The target was a helix-turn-helix transcriptional regulator from Staphylococcus.

Target sequence: MKKGNKNFKLSNIRERNGFTQQKTADLLHITKQTYNSKENGHTDFTSTEMIKIAKTFNESLDTLFWEEKDNENVKRVV

Starting antibody Fv, numbered sequentially along each chain: VH: QVQLVQSGAEVKKPGASVKVSCKASGYTFTNSAINWVRQAPGQGLEWMGEILPKSGVTYYDEKFQGRVTMTRDTSISTAYMELSRLRSDDTAVYYCARRELRKSGSPDYWGQGTTVTVSS VL: DIQMTQSPSFLSASVGDRVTITCRASQSVEDELAWYQQKPEKAPKRLIYKASNLDSGVPSRFSGSGSGTEFTLTISSLQPEDFATYYCQQSDSIPYTFGQGTKLEIK

In silico complex, binder last:
Amino acid sequence: MKKGNKNFKLSNIRERNGFTQQKTADLLHITKQTYNSKENGHTDFTSTEMIKIAKTFNESLDTLFWEEKDNENVKRVV
Amino acid sequence: QVQLVQSGAEVKKPGASVKVSCKASGYTFTNSAINWVRQAPGQGLEWMGEILPKSGVTYYDEKFQGRVTMTRDTSISTAYMELSRLRSDDTAVYYCARRELRKSGSPDYWGQGTTVTVSS
Amino acid sequence: DIQMTQSPSFLSASVGDRVTITCRASQSVEDELAWYQQKPEKAPKRLIYKASNLDSGVPSRFSGSGSGTEFTLTISSLQPEDFATYYCQQSDSIPYTFGQGTKLEIK
């Protein structure tokens, strides 16, 4: 079972754009529960989903989805 | 102060298209979304869609999908809604409305409305 | 699509009355519910956003409450300028749907 780390950059940017998890799930044609699982890091976004999110929020993929992989999941490079 | 000024009334025949403009002022145009809502005579409000001016991304009610196009020109802070293949039941007042991105999912400031009449 | 049902559809009341209008959603919209006032031949004016937050410049006699599927708009003491049509709108799920409206008339 995958231990999730919440994507706080995505969550913050989503809220700044006035998107609930339900609204964002609607855009991706997935359930709210599935979106929540992906945002919390329990399951992965597909490449198509990441591109849609990036276009919708007008952000780069690395701003939204890149994180440092040296075992420090709370640290982000902007 | 926030203001949305819409283009003037239109009279159209069935099968034609109409394009309504909505010029925004008093705020940074790309920091808010623009909603389009219509109201047929004596009827309630009907949400048509939303455009995010920074990205140009749109979301439409499925009933208008294929007939509606929402666009914007950020250089003049103006949003547009085009409805094609008009029918008599498209006769309505069409509103644009600003949705401030950070605070709410609902529009706060509305344009004055544009009456579109579709008659044979 | 989330259906929004307002109750009542018509309300007759006197200046000074307390009135309550309800809005029921067909599924939870959490707190993403707004209330609008519309006078004849005018654009709607938002009164309440996120279920209970009063917009700037809206008189304090207006209040909103509720969450999930059931919401209320209350006017504590009607004034002559409050006779209008009131709409709720959910903005949690696309498409953003309105209630059918409540027309508030002078008795």

Nothing here was measured; every structure and outcome was a computed prediction.

## Trial 1: heavy R102G

Heavy Arg102, in CDR-H3, rested against target Arg16. With glycine there, the variant was predicted to bind about the same, and the edit was not kept. Gly102 made a backbone hydrogen bond with target Arg16, while heavy Leu101 lost its own with target Gly18. The gains and losses may have cancelled.

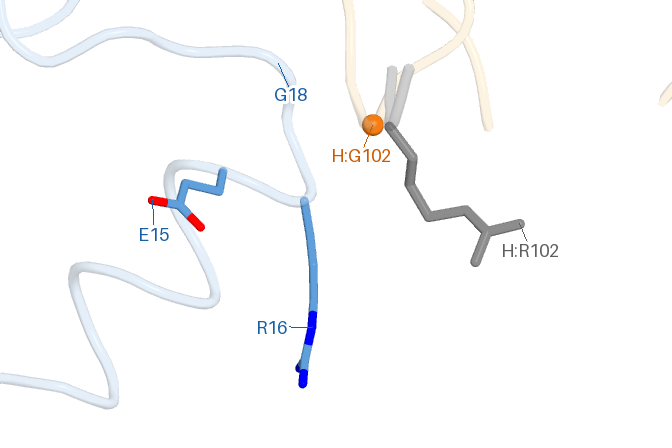
Heavy R102G near target Glu15, Arg16 and Gly18, with the old side chain gray, the new residue orange and the target blue. Here and below, any dashes link polar atoms that lie close in one sampled model; the description keeps to bonds found in a majority of the models.

## Trial 2: light S91D

Light Ser91, in CDR-L3, only grazed target Lys23. The short version for S91D: likely worse binding in the prediction. The variant could not be placed reliably on the target. An acid near a lysine can pair with it, but partly burying the charge may have cost more than it returned.

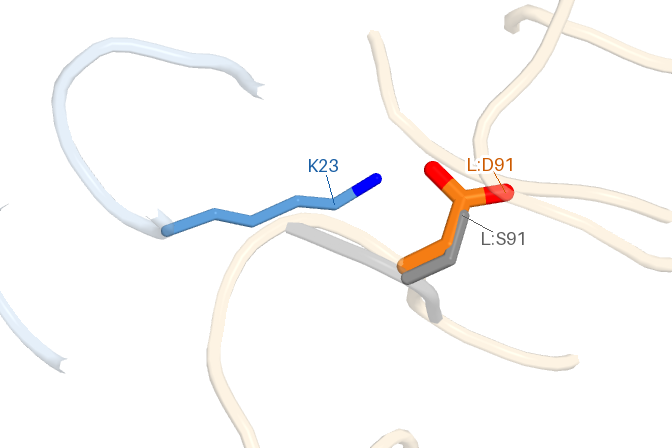
Light S91D beside target Lys23.

## Trial 3: heavy V57M

Heavy Val57, in CDR-H2, lay against target Lys55. Given V57M, predicted binding dropped. No dependable complex emerged, but the long, flexible methionine may have fitted poorly where a compact valine had sat.

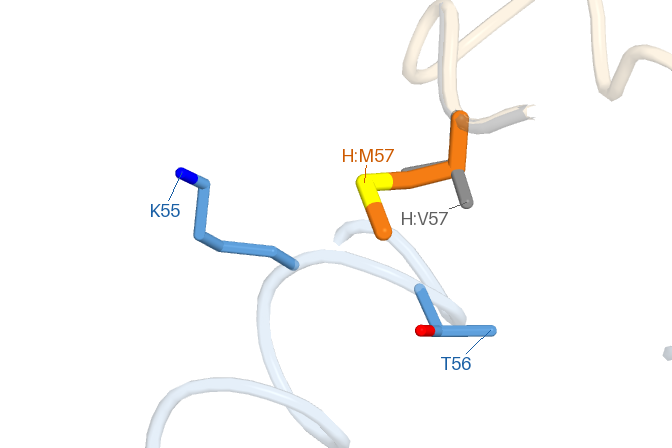
Heavy V57M with target Lys55 and Thr56.

## Trial 4: heavy V57L

Leucine next replaced the same valine beside target Lys55. In the model, V57L behaved as a severely compromised binder, with no well-defined binding mode. Leucine is also hydrophobic, so the position probably depended on valine's small size or its branching close to the backbone.

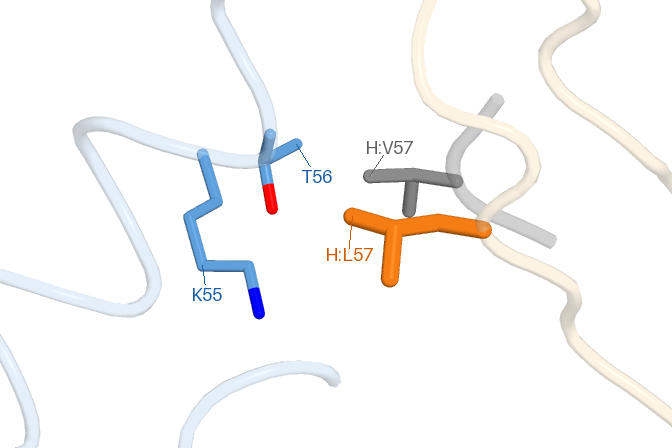
Heavy V57L with target Lys55 and Thr56.

## Trial 5: heavy A33G

Heavy Ala33, in CDR-H1, had no consistent contact with the target. The A33G variant was predicted to bind far better and became the parent sequence. Gly33 made no lasting contact either, but heavy Val57 now also met target Thr56, while light Ile94 lost touch with target Leu27. These shifts hardly explained so large a gain; removing the methyl group may have let neighboring loops settle differently.

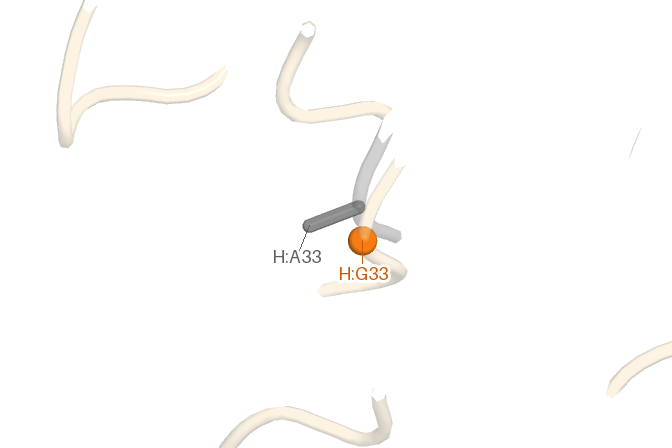
Heavy A33G, with no target residue near enough to be drawn.

## Trial 6: heavy R99K

Heavy Arg99, in CDR-H3, hydrogen-bonded to the backbone of target Asn17, close to the like charge of target Lys23. In short, R99K meant much worse predicted binding. The model gave no trustworthy complex. Lysine kept the positive charge but probably lacked the reach and hydrogen-bonding geometry of arginine's guanidinium group.

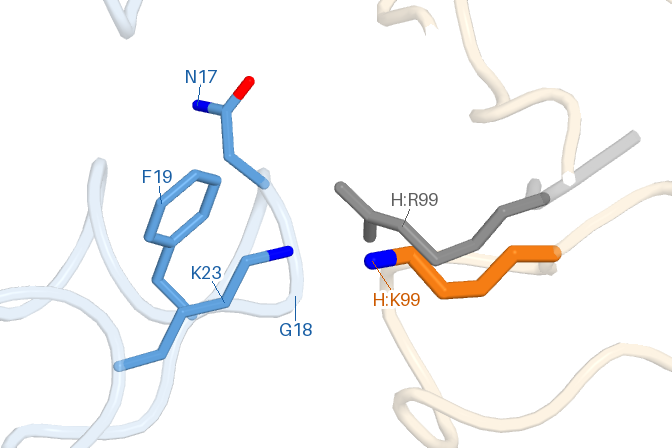
Heavy R99K among target Asn17, Gly18, Phe19 and Lys23.

## Trial 7: heavy K54Q

Heavy Lys54, in CDR-H2, leaned on target Asn58. Given K54Q, predicted binding stayed level, and the parent sequence kept lysine. Glutamine made the same contact, suggesting that the charge mattered little.

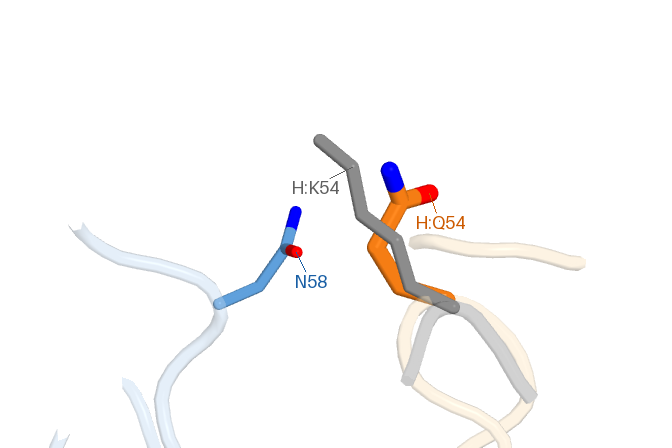
Heavy K54Q beside target Asn58.

## Trial 8: light E32D

Light Glu32, in CDR-L1, sat against target Thr20. Variant E32D was modelled as a much poorer binder, and its placement was uncertain. Aspartate holds the same charge closer to the backbone, where it may have suited its surroundings less well.

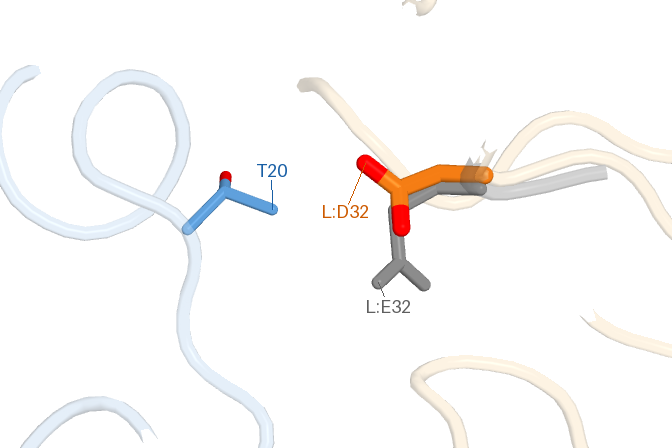
Light E32D beside target Thr20.

## Trial 9: heavy V57Q

In the parent sequence, heavy Val57 touched both target Lys55 and Thr56. The V57Q variant was predicted to bind far worse and yielded no reliable structure. Glutamine, like methionine and leucine, is longer than valine, so crowding was a plausible common cause.

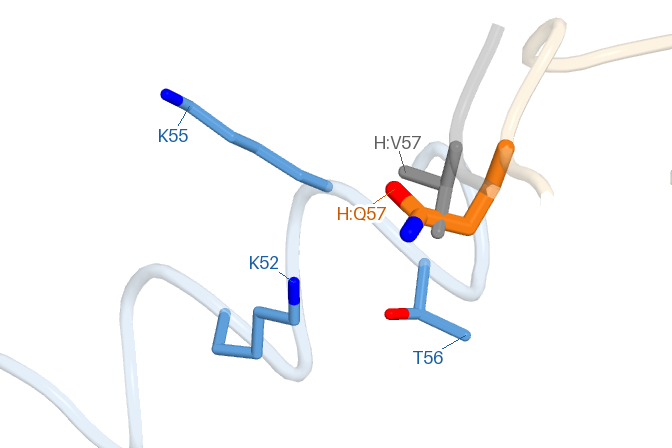
Heavy V57Q with target Lys52, Lys55 and Thr56.

## Trial 10: heavy R99Q

This edit put a neutral amide in place of heavy Arg99, which bonded to the target's Asn17 backbone near Lys23. The short version: worse expected binding. Gln99 merely brushed target Gly18 and Lys23, and heavy Val57 lost contact with target Thr56. Any relief from charge repulsion apparently failed to repay the missing hydrogen bond.

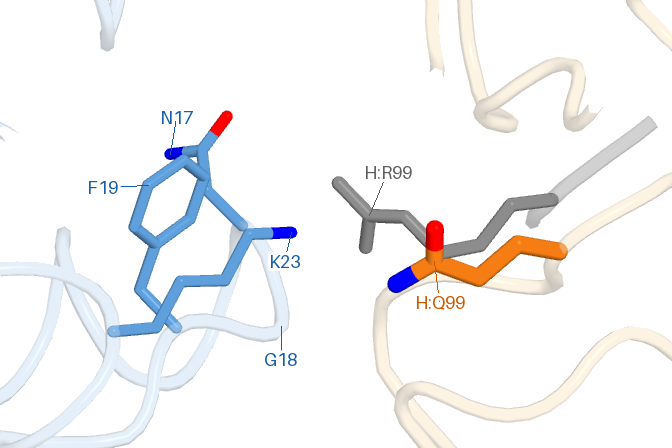
Heavy R99Q among target Asn17, Gly18, Phe19 and Lys23.

## Trial 11: heavy T58A and light D92N

Heavy Thr58, in CDR-H2, had no persistent target contact. Light Asp92, in CDR-L3, hydrogen-bonded with target Thr20 and the Lys23 backbone, and lay against Thr20 and Gln22. Given both edits, predicted binding rose, and both entered the parent sequence. Heavy Ala58 gained no contact, while light Asn92 kept the hydrogen bonds but no longer rested on target Gln22. The contacts did not explain the gain, and neither edit could be credited alone.

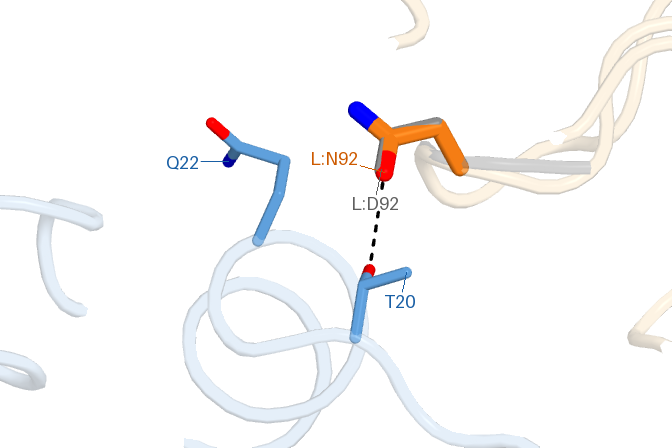
Light D92N with target Thr20 and Gln22.

## Trial 12: heavy E50D and light E30W

Heavy Glu50, in CDR-H2, formed a salt bridge with target Lys23, and light Glu30, in CDR-L1, formed one with target Lys32. The double variant behaved as a greatly weakened binder in the prediction, without a settled orientation. The shorter aspartate may have missed its lysine, and bulky, neutral tryptophan cannot form a salt bridge. Either edit or both could have been responsible.

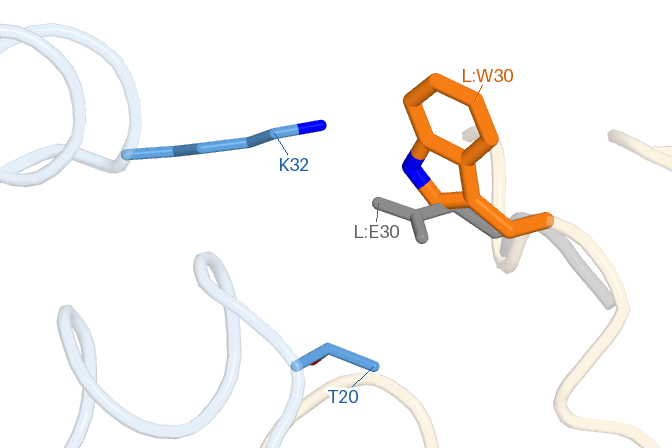
Light E30W near target Thr20 and Lys32, with the variant laid onto the earlier design's pose.

## Trial 13: heavy S55T and heavy Y59A

Both edits lay in CDR-H2. Heavy Ser55 skimmed target Lys55, Thr56 and Asn58, while heavy Tyr59 nestled against target Phe19, Lys23 and Leu27 and hydrogen-bonded to that lysine. The variant was predicted to bind far worse, and its contacts could not be assigned. Losing the aromatic ring was a plausible cause, though threonine's added methyl group could not be ruled out.

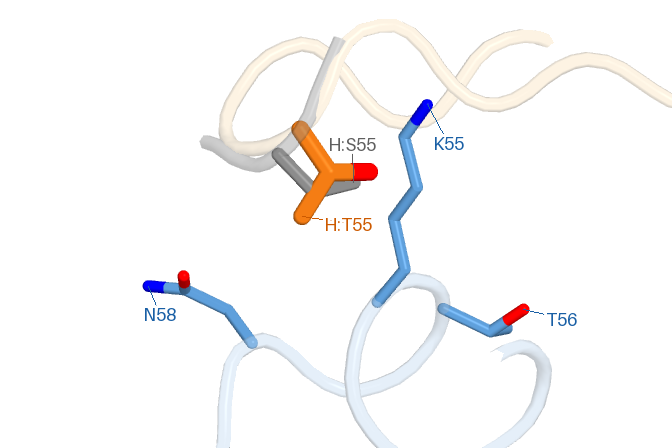
Heavy S55T with target Lys55, Thr56 and Asn58.

## Trial 14: light Y96S

Light Tyr96, in CDR-L3, pressed against target Lys23 and hydrogen-bonded to it. In brief, Y96S gave better predicted binding, and it joined the parent sequence. Ser96 had no regular target contact, and light Glu32 no longer rested on target Thr20. Lost contacts alone could not explain an improvement; perhaps the smaller side chain eased crowding around target Lys23.

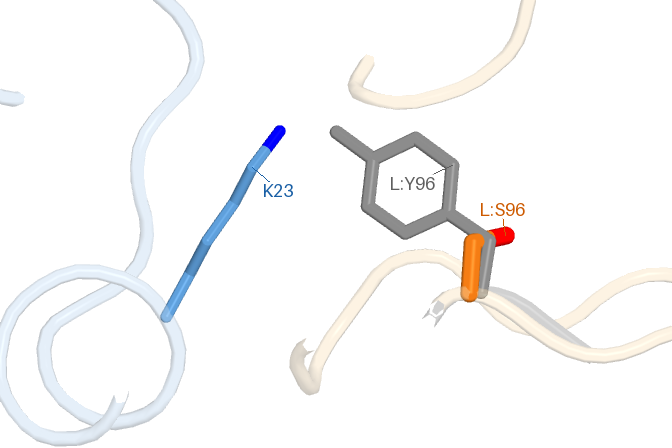
Light Y96S beside target Lys23.

## Trial 15: heavy L101T

Heavy Leu101, in CDR-H3, touched target Asn17 and shared a backbone hydrogen bond with target Gly18. Given L101T, computed binding held level, so leucine stayed. Threonine preserved both interactions, suggesting that backbone position mattered more here than side-chain hydrophobicity.

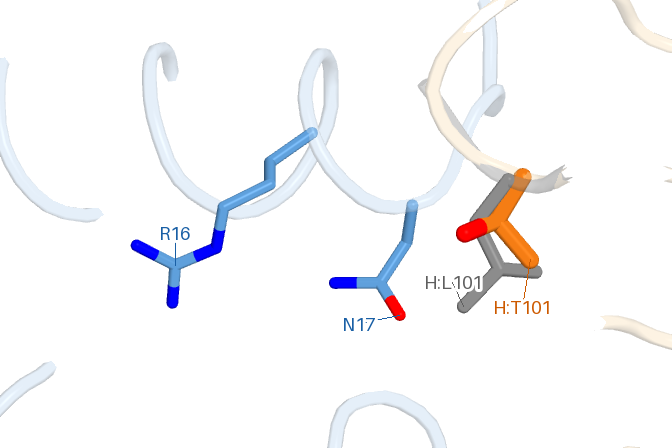
Heavy L101T with target Arg16 and Asn17.

## Trial 16: light S93A

Light Ser93, in CDR-L3, made only glancing contact with target Gln22 and Asp26. Variant S93A was modelled as roughly equivalent to the parent sequence and was not adopted. Alanine touched the same residues just as lightly, so the hydroxyl probably contributed little. Elsewhere, heavy Glu50 lost its salt bridge to target Lys23 and heavy Ser55 its hydrogen bond to the target's Thr56 backbone, at no evident cost.

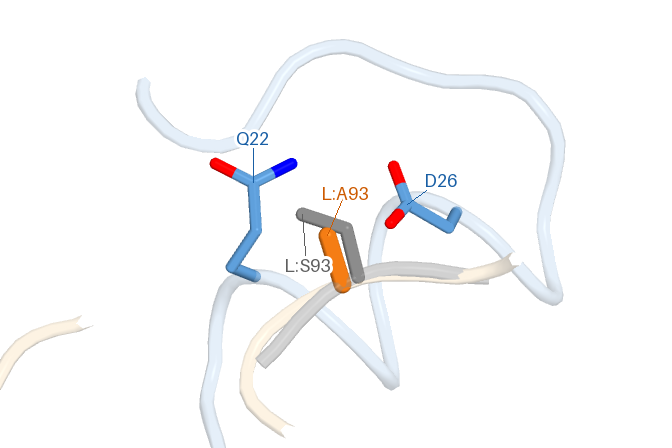
Light S93A with target Gln22 and Asp26.

## What the predictions favored

The best design carried heavy A33G and T58A with light D92N and Y96S. It was predicted to bind far better than the start, through a confidently modelled interface.

Final sequence: VH: QVQLVQSGAEVKKPGASVKVSCKASGYTFTNSGINWVRQAPGQGLEWMGEILPKSGVAYYDEKFQGRVTMTRDTSISTAYMELSRLRSDDTAVYYCARRELRKSGSPDYWGQGTTVTVSS VL: DIQMTQSPSFLSASVGDRVTITCRASQSVEDELAWYQQKPEKAPKRLIYKASNLDSGVPSRFSGSGSGTEFTLTISSLQPEDFATYYCQQSNSIPSTFGQGTKLEIK

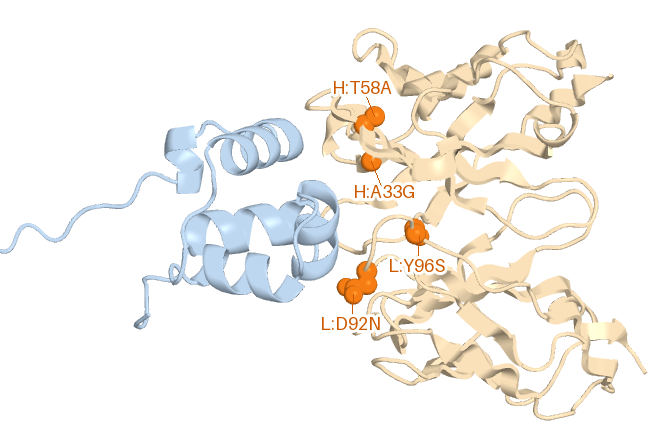
The whole final complex, with the target pale blue, the binder pale orange and the side chains that differ from the start as orange spheres.

Along the target's stretch from Arg16 to Thr20, the predictions favored hydrogen bonds, many of them to backbone. Arginine was preferred at heavy 99, whereas heavy 101 and 102 each tolerated a smaller residue. Light Asn92 supplied a polar partner for target Thr20.

Target Phe19, Lys23 and Leu27 were covered by hydrophobic and aromatic side chains from heavy Leu52, heavy Tyr59 and light Ile94. Glutamates at heavy 50 and light 30 paired with target Lys23 and Lys32, though neither was edited alone. Near target Lys55 and Thr56, compact valine was favored at heavy 57, with heavy Ser55 bonding to the target backbone.

The predictions also favored small residues at heavy 33 and light 96, even without direct contact. They argued against longer side chains at heavy 57, lysine or glutamine at heavy 99, and aspartate at light 32 or 91, however conservative some of those edits looked.